The target is a DUF4158 domain-containing protein from uncultured Thiodictyon sp.

Target sequence: MKRCWDEQELIEHWTFFAAEQPLLGNRTDRGRIGVAVLLKFFRINARFPRYHGDVPGPVLAFVGEQLSVPPVVWFDYDLTGRSSKRDR

Starting nanobody, numbered sequentially along the chain: QVQLVESGGGLVQAGGSLRLSCAASGITFSDYYMAWYRQDPGKQRALVARISTKGYTAYDDSVKGRFTISRDNAKNTVHLQMNSLKPEDTAVYYCNALDVGTGEQYWGQGTQVTVSS

Computed backbone of the complex, before any changes:
């Protein structure tokens, strides 16, 4: 995906509002950041991430803080497992 | 130590206006994204508006055209101008500061906004 995101692009593409909160549900922190990234990533790229590093660090920081989830938890989300296939 | 102090909340009739203010201390204010969140009883806090360090803004659809977020880096303040208020806008409003580079995040104590019909 696009590697550099300025502030206008971060706000425009990676901001989460009340309408998106039900999609995240009562999941674990891992599940919440996983689904949140998959949702916005797919809207931008018309594909899912192939690996965890496909998402730039500043994007993860912005997403994680909005969810109150440490960004490093993203790397615990199994992109190839049953949970990822269900969330897609 | 970091403090965010909200003011400007209160009781107002539907159709009225309020201006919320949040004064920040203990941070390099110009490095933080600022935001206003609201909380309804029994619900999670929800983003109302956010302003980046360079002044780019985003708004929840329910407030677009009625609310305006702004910041004054010289005074270390962020504001929410709330116009055309509706009873549905009744909530506790929280100031939020976020450093995207470090992940540091701070919250104010909240200020009550009550809109009567």
């Amino acid at each position: 995906m696009k590697r550099c995101w300025d502030e206008q692009e971060l706000i425009e593409h990676w901001t989460f509002f009340a309408a998106e909160q039900p999609l995240l549900g009562n999941r674990t922190d891992r599940g919440r950041i996983g689904v949140a990234v998959l949702l916005k990533f797919f809207r931008i790229n018309a594909r899912f991430p192939r690996y965890h590093g496909d998402v730039p660090g500043p994007v993860l920081a912005f997403v994680g803080e909005q969810l109150s989830v440490p960004p490093v938890v993203w790397f615990d989300y199994d992109l190839t497992g049953r949970s990822s296939k269900r969330d897609r | 130590q970091v403090q965010l102090v909200e003011s400007g909340g209160g009781l107002v009739q539907a159709g009225g206006s309020l201006r919320l203010s949040c004064a920040a201390s203990g941070i390099t204010f110009s490095d933080y994204y600022m935001a206003w969140y609201r909380q309804d009883p029994g619900k999670q806090r929800a983003l109302v508006a956010r302003i980046s360090t360079k002044g780019y803004t985003a708004y929840d659809d329910s407030v677009k055209g009625r609310f305006t977020i702004s910041r004054d880096n010289a005074k270390n303040t962020v504001h929410l101008q709330m116009n055309s208020l509706k009873p549905e806008d009744t909530a506790v409003y929280y100031c939020n500061a976020l450093d995207v580079g470090t992940g540091e995040q701070y919250w104010g104590q909240g200020t009550q906004v009550t809109v009567s019909s």

All structures and binding effects here are computed predictions, not measurements.

Problem: Would you keep or drop the mutant that changes binder Thr53 to Val, in CDR2?

Solution: Drop it; predicted binding suffers badly. Thr53 hydrogen bonds to Glu7, on a target helix, through both backbone and side chain. Valine is similar in size but lacks the hydroxyl, and the mutant has no reliable placement on the target, suggesting that this polar group matters.

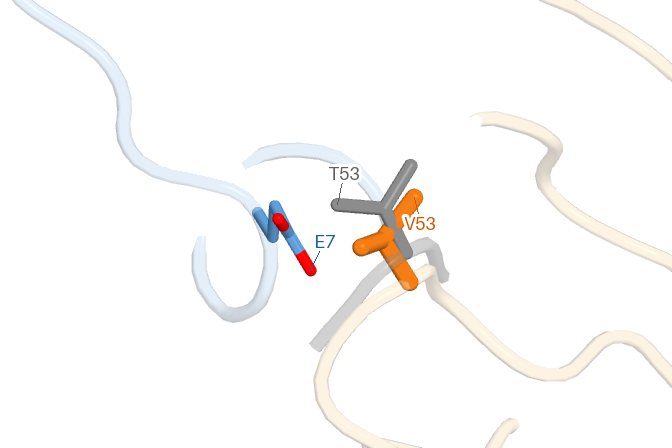
Thr53 to Val beside target Glu7, with the old side chain gray, the new one orange and the target's residues blue. Each close-up shows one of several predicted models, with close polar atoms joined by dashes; only those that persist from model to model count as bonds in the text.

Problem: Quick check on binder Tyr56 to Gln, also in CDR2: gain, loss or wash?

Solution: A large predicted loss. The tyrosine lies against target Glu7 and Gln8, whereas the mutant finds no convincing binding position. Flexible glutamine probably cannot replace the ring's broad, flat surface.

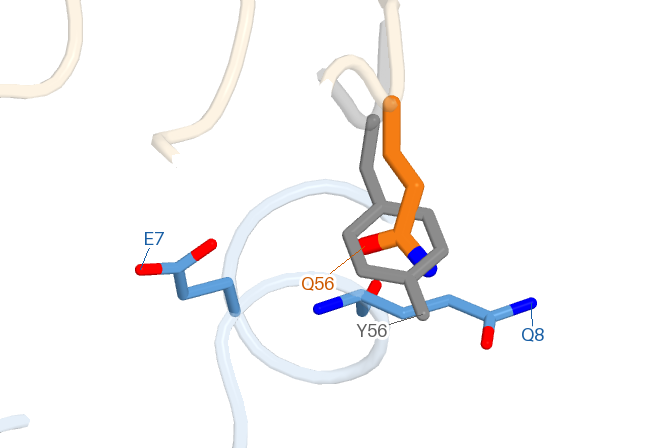
Tyr56 to Gln, with target Glu7 and Gln8.

Problem: Is binder Ser52 to Leu, in CDR2, predicted to strengthen or weaken binding?

Solution: Predicted to weaken it greatly. Ser52 sits against target Glu7 and hydrogen bonds to it. With leucine the complex becomes uncertain, plausibly because a bulky hydrocarbon crowds the carboxylate while offering it no hydrogen bond.

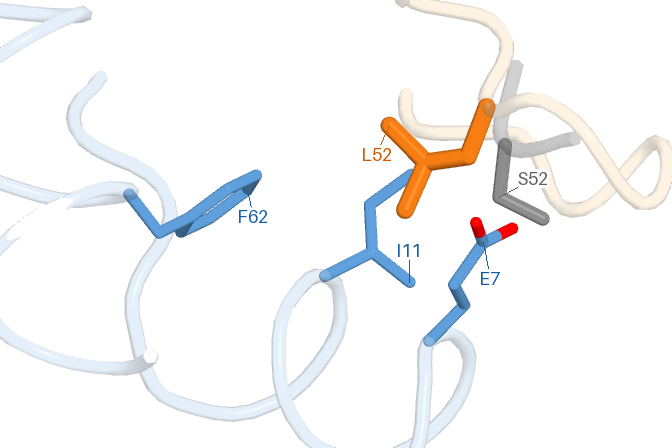
Ser52 to Leu, with target Glu7, Ile11 and Phe62.

Problem: Should we expect binder Thr53 to Asn, together with Tyr56 to Gln, to keep, gain or lose binding?

Solution: It is likely to lose much of it. Both original residues touch target Glu7, and no dependable arrangement emerges without them. Asparagine can donate hydrogen bonds, but we cannot judge it here, since the glutamine is already damaging alone.

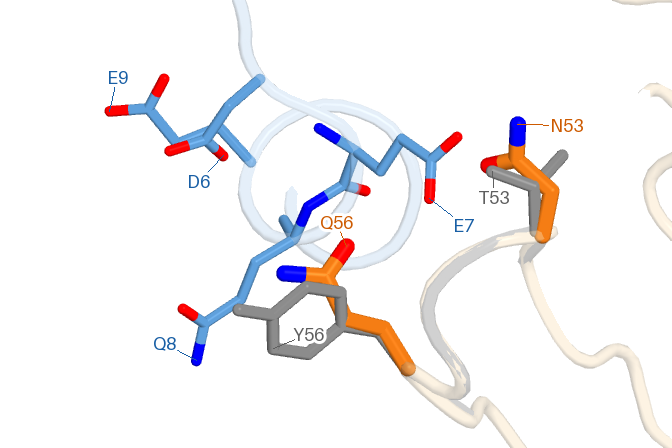
Thr53 to Asn and Tyr56 to Gln, laid onto the earlier design's pose, with target Asp6, Glu7, Gln8 and Glu9.

Problem: Would you keep or drop binder Thr53 to Tyr?

Solution: Drop it; predicted binding falls sharply. The mutant has no clear placement. Tyrosine has a hydroxyl, but at the end of a long ring, so together with the valine result this suggests that target Glu7 needs a donor close to the binder's backbone.

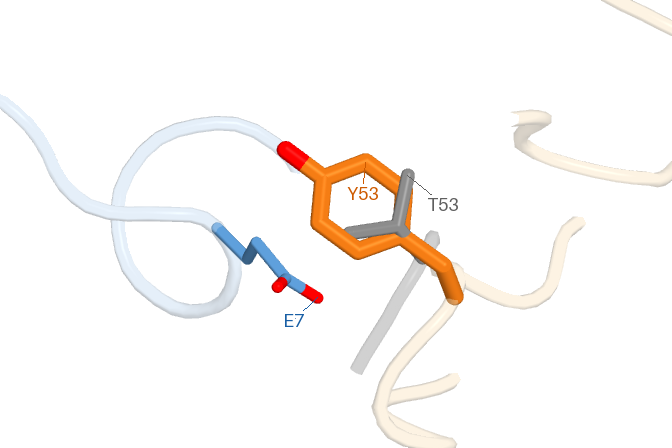
Thr53 to Tyr, with target Glu7.

Problem: Binder Tyr33 to Lys, in CDR1: gain, loss or wash?

Solution: A heavy predicted loss. Tyr33 rests against target Glu7 and Phe62, bridging two helical stretches. Lysine might seem a good partner for glutamate, yet the mutant does not settle on the target. The ring's packing appears to matter more than an opposite charge.

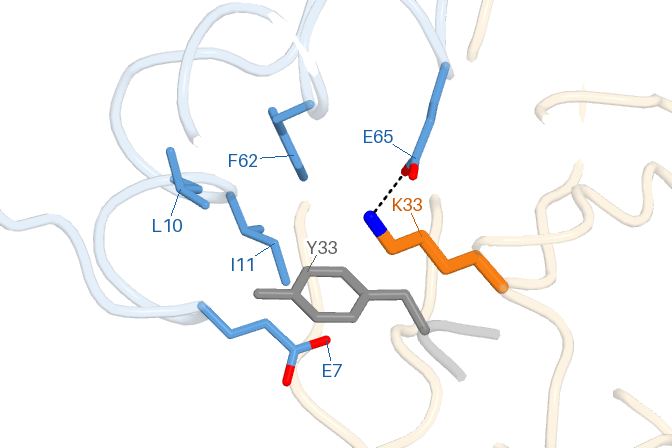
Tyr33 to Lys, with target Glu7, Leu10, Ile11, Phe62 and Glu65.

Problem: Are binder Tyr33 to Asn and, in CDR2, Ile51 to Val together predicted to strengthen or weaken binding?

Solution: Predicted to weaken it greatly. No trustworthy complex emerges. Ile51 only grazes target Ile11, so removal of the ring beside target Glu7 and Phe62 is the likelier cause, though the pair does not separate the two effects.

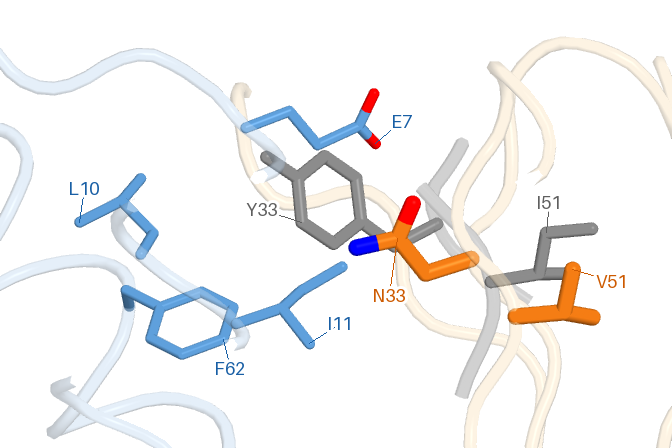
Tyr33 to Asn and Ile51 to Val, with target Glu7, Leu10, Ile11 and Phe62.

Problem: Would you expect binder Val100 to Phe, in CDR3, to keep, gain or lose binding?

Solution: A large gain is likely, and this mutant becomes the current lead. Valine contacts target Phe62, while phenylalanine also reaches Glu65 and Gln66, probably covering that helix more fully. Elsewhere, binder Tyr33 gains a hydrogen bond to target Glu7 and binder Ala58 meets target Thr15, although binder Gln105 loses its hydrogen bond to the backbone of target Glu65.

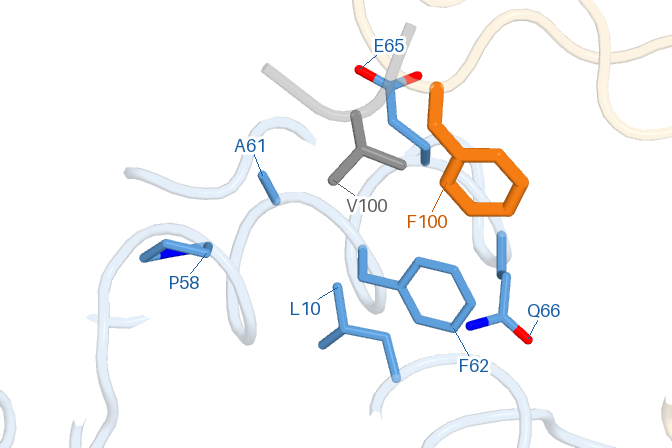
Val100 to Phe, with target residues including Phe62, Glu65 and Gln66.

Problem: With Phe100 carried forward, would you keep or drop binder Tyr56 to Phe?

Solution: Either way; predicted binding hardly shifts, and the current lead retains tyrosine. Phenylalanine lies against target Glu7 and Gln8 just as tyrosine does. Set beside the glutamine result, this suggests that the ring matters and its hydroxyl is dispensable.

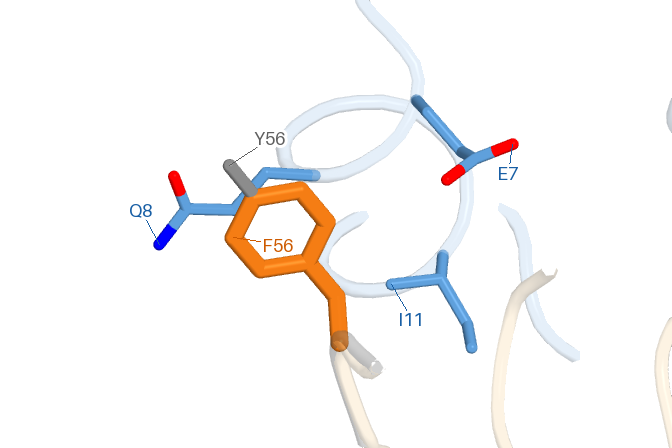
Tyr56 to Phe, with target Glu7, Gln8 and Ile11.

Problem: Binder Lys54 to Gln with Tyr56 to Lys, both in CDR2: gain, loss or wash?

Solution: A large predicted loss. Lys54 touches target Glu7 and hydrogen bonds to it through the binder's backbone, which glutamine could in principle also do. The mutant's uncertain placement may instead reflect the missing ring at 56, but neither substitution is isolated.

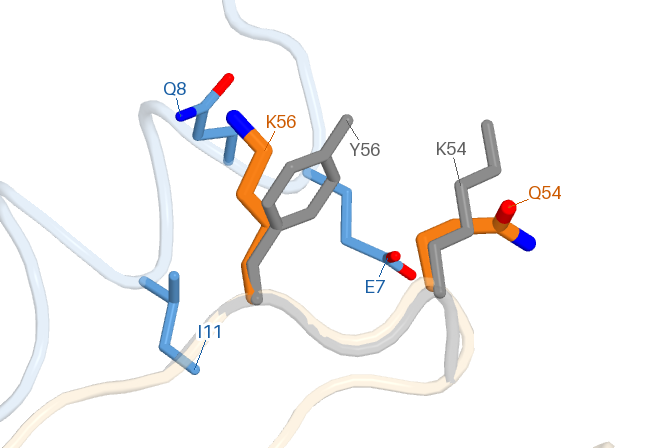
Lys54 to Gln and Tyr56 to Lys, laid onto the earlier design's pose, with target Glu7, Gln8 and Ile11.

Problem: Is binder Tyr33 to Glu predicted to strengthen or weaken binding?

Solution: Predicted to weaken it severely. The current lead's tyrosine hydrogen bonds to target Glu7 and leans on Phe62, while the mutant has no reliable fit. Charge repulsion may contribute, but lysine also fares badly, so the lost ring is the simpler explanation.

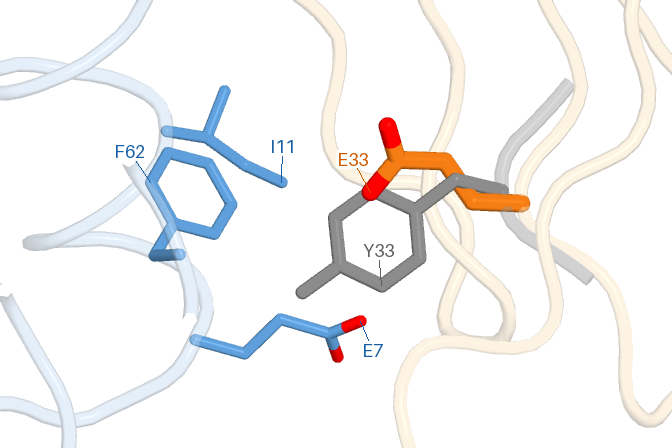
Tyr33 to Glu, with target Glu7, Ile11 and Phe62.

Problem: Should binder Arg50 to Lys with Tyr56 to Asn, both in CDR2, be expected to keep, gain or lose binding?

Solution: It is likely to lose a great deal. Arg50 rests on target Ile11, and Tyr56 on target Glu7 and Gln8; the mutant yields no convincing complex. This fits the apparent need for a ring at 56 and leaves the lysine's own effect unknown.

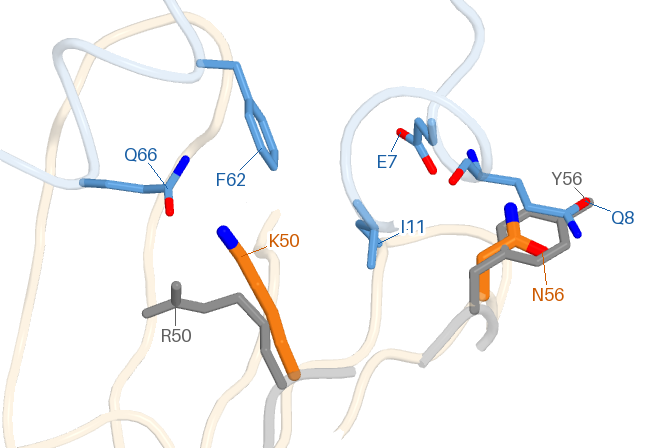
Arg50 to Lys and Tyr56 to Asn, with target Glu7, Gln8, Ile11, Phe62 and Gln66.

Problem: Would you keep or drop binder Tyr33 to Phe?

Solution: Drop it; predicted binding suffers, though less than with lysine or glutamate. The ring still meets target Glu7 and Phe62, but the hydrogen bond to Glu7 is gone. Binder Thr53 gains contact with that glutamate, binder Ala58 leaves target Thr15, and binder Phe100 trades target Glu65 and Gln66 for Leu10. The hydroxyl may help hold the interface in register.

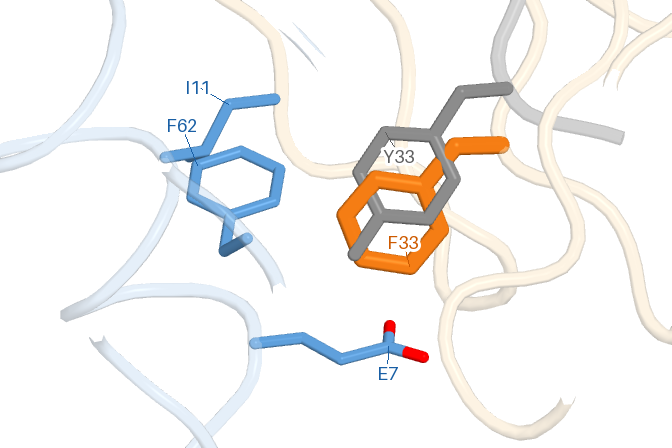
Tyr33 to Phe, with target Glu7, Ile11 and Phe62.

Problem: Binder Asp99 to Arg, in CDR3: gain, loss or wash?

Solution: A predicted gain, making this the current lead. Aspartate has no stable target contact, and arginine only brushes target Glu65. However, the backbone of binder Gly101 now hydrogen bonds to Glu65 and binder Gln105 bonds to target Ser68, while binder Ala58 loses target Thr15. Reversing the charge may help the loop approach the acidic Glu65.

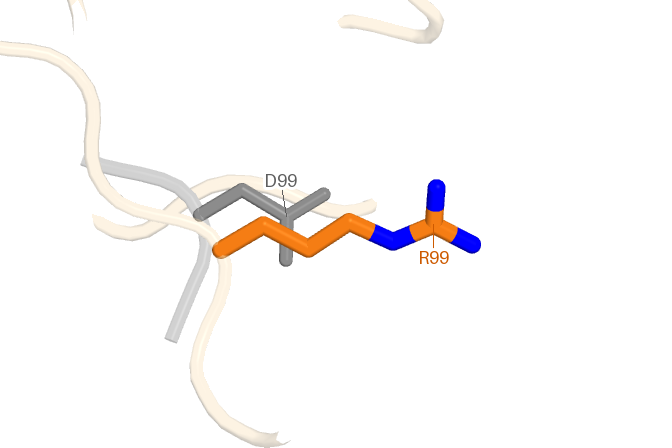
Asp99 to Arg, with no target residue close enough to be drawn.

Problem: Alongside Arg99 and Phe100, is binder Tyr56 to Phe predicted to strengthen or weaken binding?

Solution: Neither; predicted binding stays about the same, and tyrosine remains. Either ring covers target Glu7 and Gln8, again suggesting that this hydroxyl adds little.

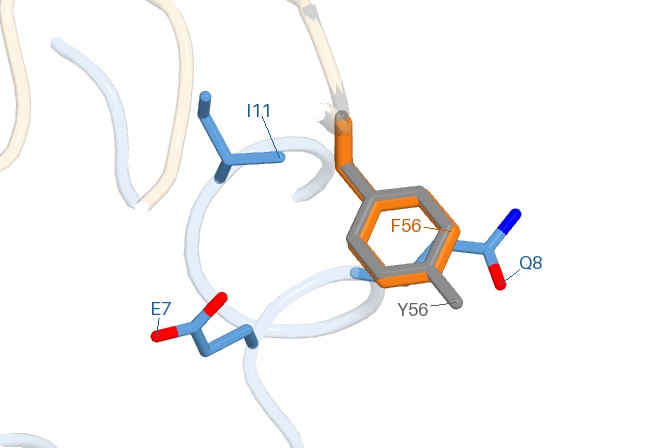
Tyr56 to Phe, with target Glu7, Gln8 and Ile11.

Problem: Would you expect binder Leu98 to Ile with Thr102 to Arg, both in CDR3, to keep, gain or lose binding?

Solution: It is likely to gain, and both substitutions enter the current lead. Before and after, position 98 only skims target Glu65 and Gln66, and position 102 skims Glu65. The backbone of binder Gly103 gains a hydrogen bond to Glu65, and binder Thr53 engages target Glu7 more closely. Added positive charge or a subtly reshaped loop could be responsible, but neither substitution can be credited alone.

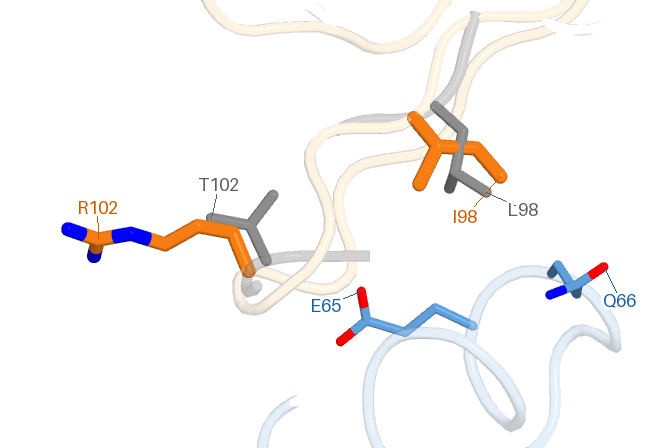
Leu98 to Ile and Thr102 to Arg, with target Glu65 and Gln66.

The best design combines Leu98 to Ile, Asp99 to Arg, Val100 to Phe and Thr102 to Arg. It has a confidently modelled interface and is predicted to bind far better than the starting nanobody.

Final sequence: QVQLVESGGGLVQAGGSLRLSCAASGITFSDYYMAWYRQDPGKQRALVARISTKGYTAYDDSVKGRFTISRDNAKNTVHLQMNSLKPEDTAVYYCNAIRFGRGEQYWGQGTQVTVSS

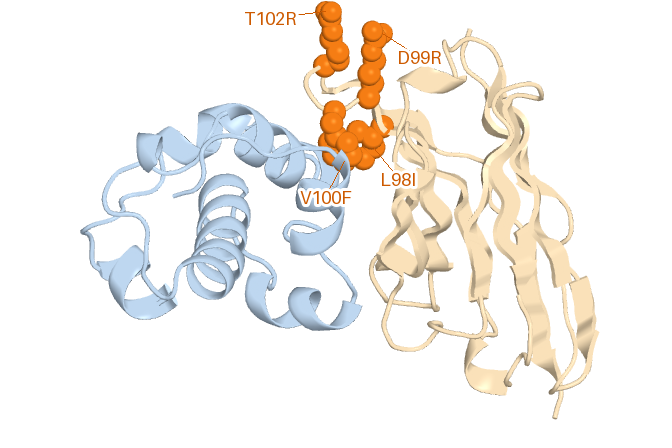
The whole final complex, with the target pale blue, the binder pale orange and side chains that differ from the start as orange spheres.

Around target Glu7, the predictions favor small hydroxyl side chains at binder positions 52 and 53, tyrosine at 33, and either tyrosine or phenylalanine at 56. They disfavor leucine at 52, valine or tyrosine at 53, and loss of the ring at 33 or 56, even for a positive charge. Binder Arg50 and Ala58 cover target Ile11, and binder Leu47, Ala58 and Asp60 meet target Phe17, though these positions are never varied alone.

At target Phe62, Glu65 and Gln66, the predictions favor a large aromatic side chain at binder position 100, within a more positively charged CDR3 that offers backbone hydrogen bonds to Glu65 and has arginine rather than aspartate at 99.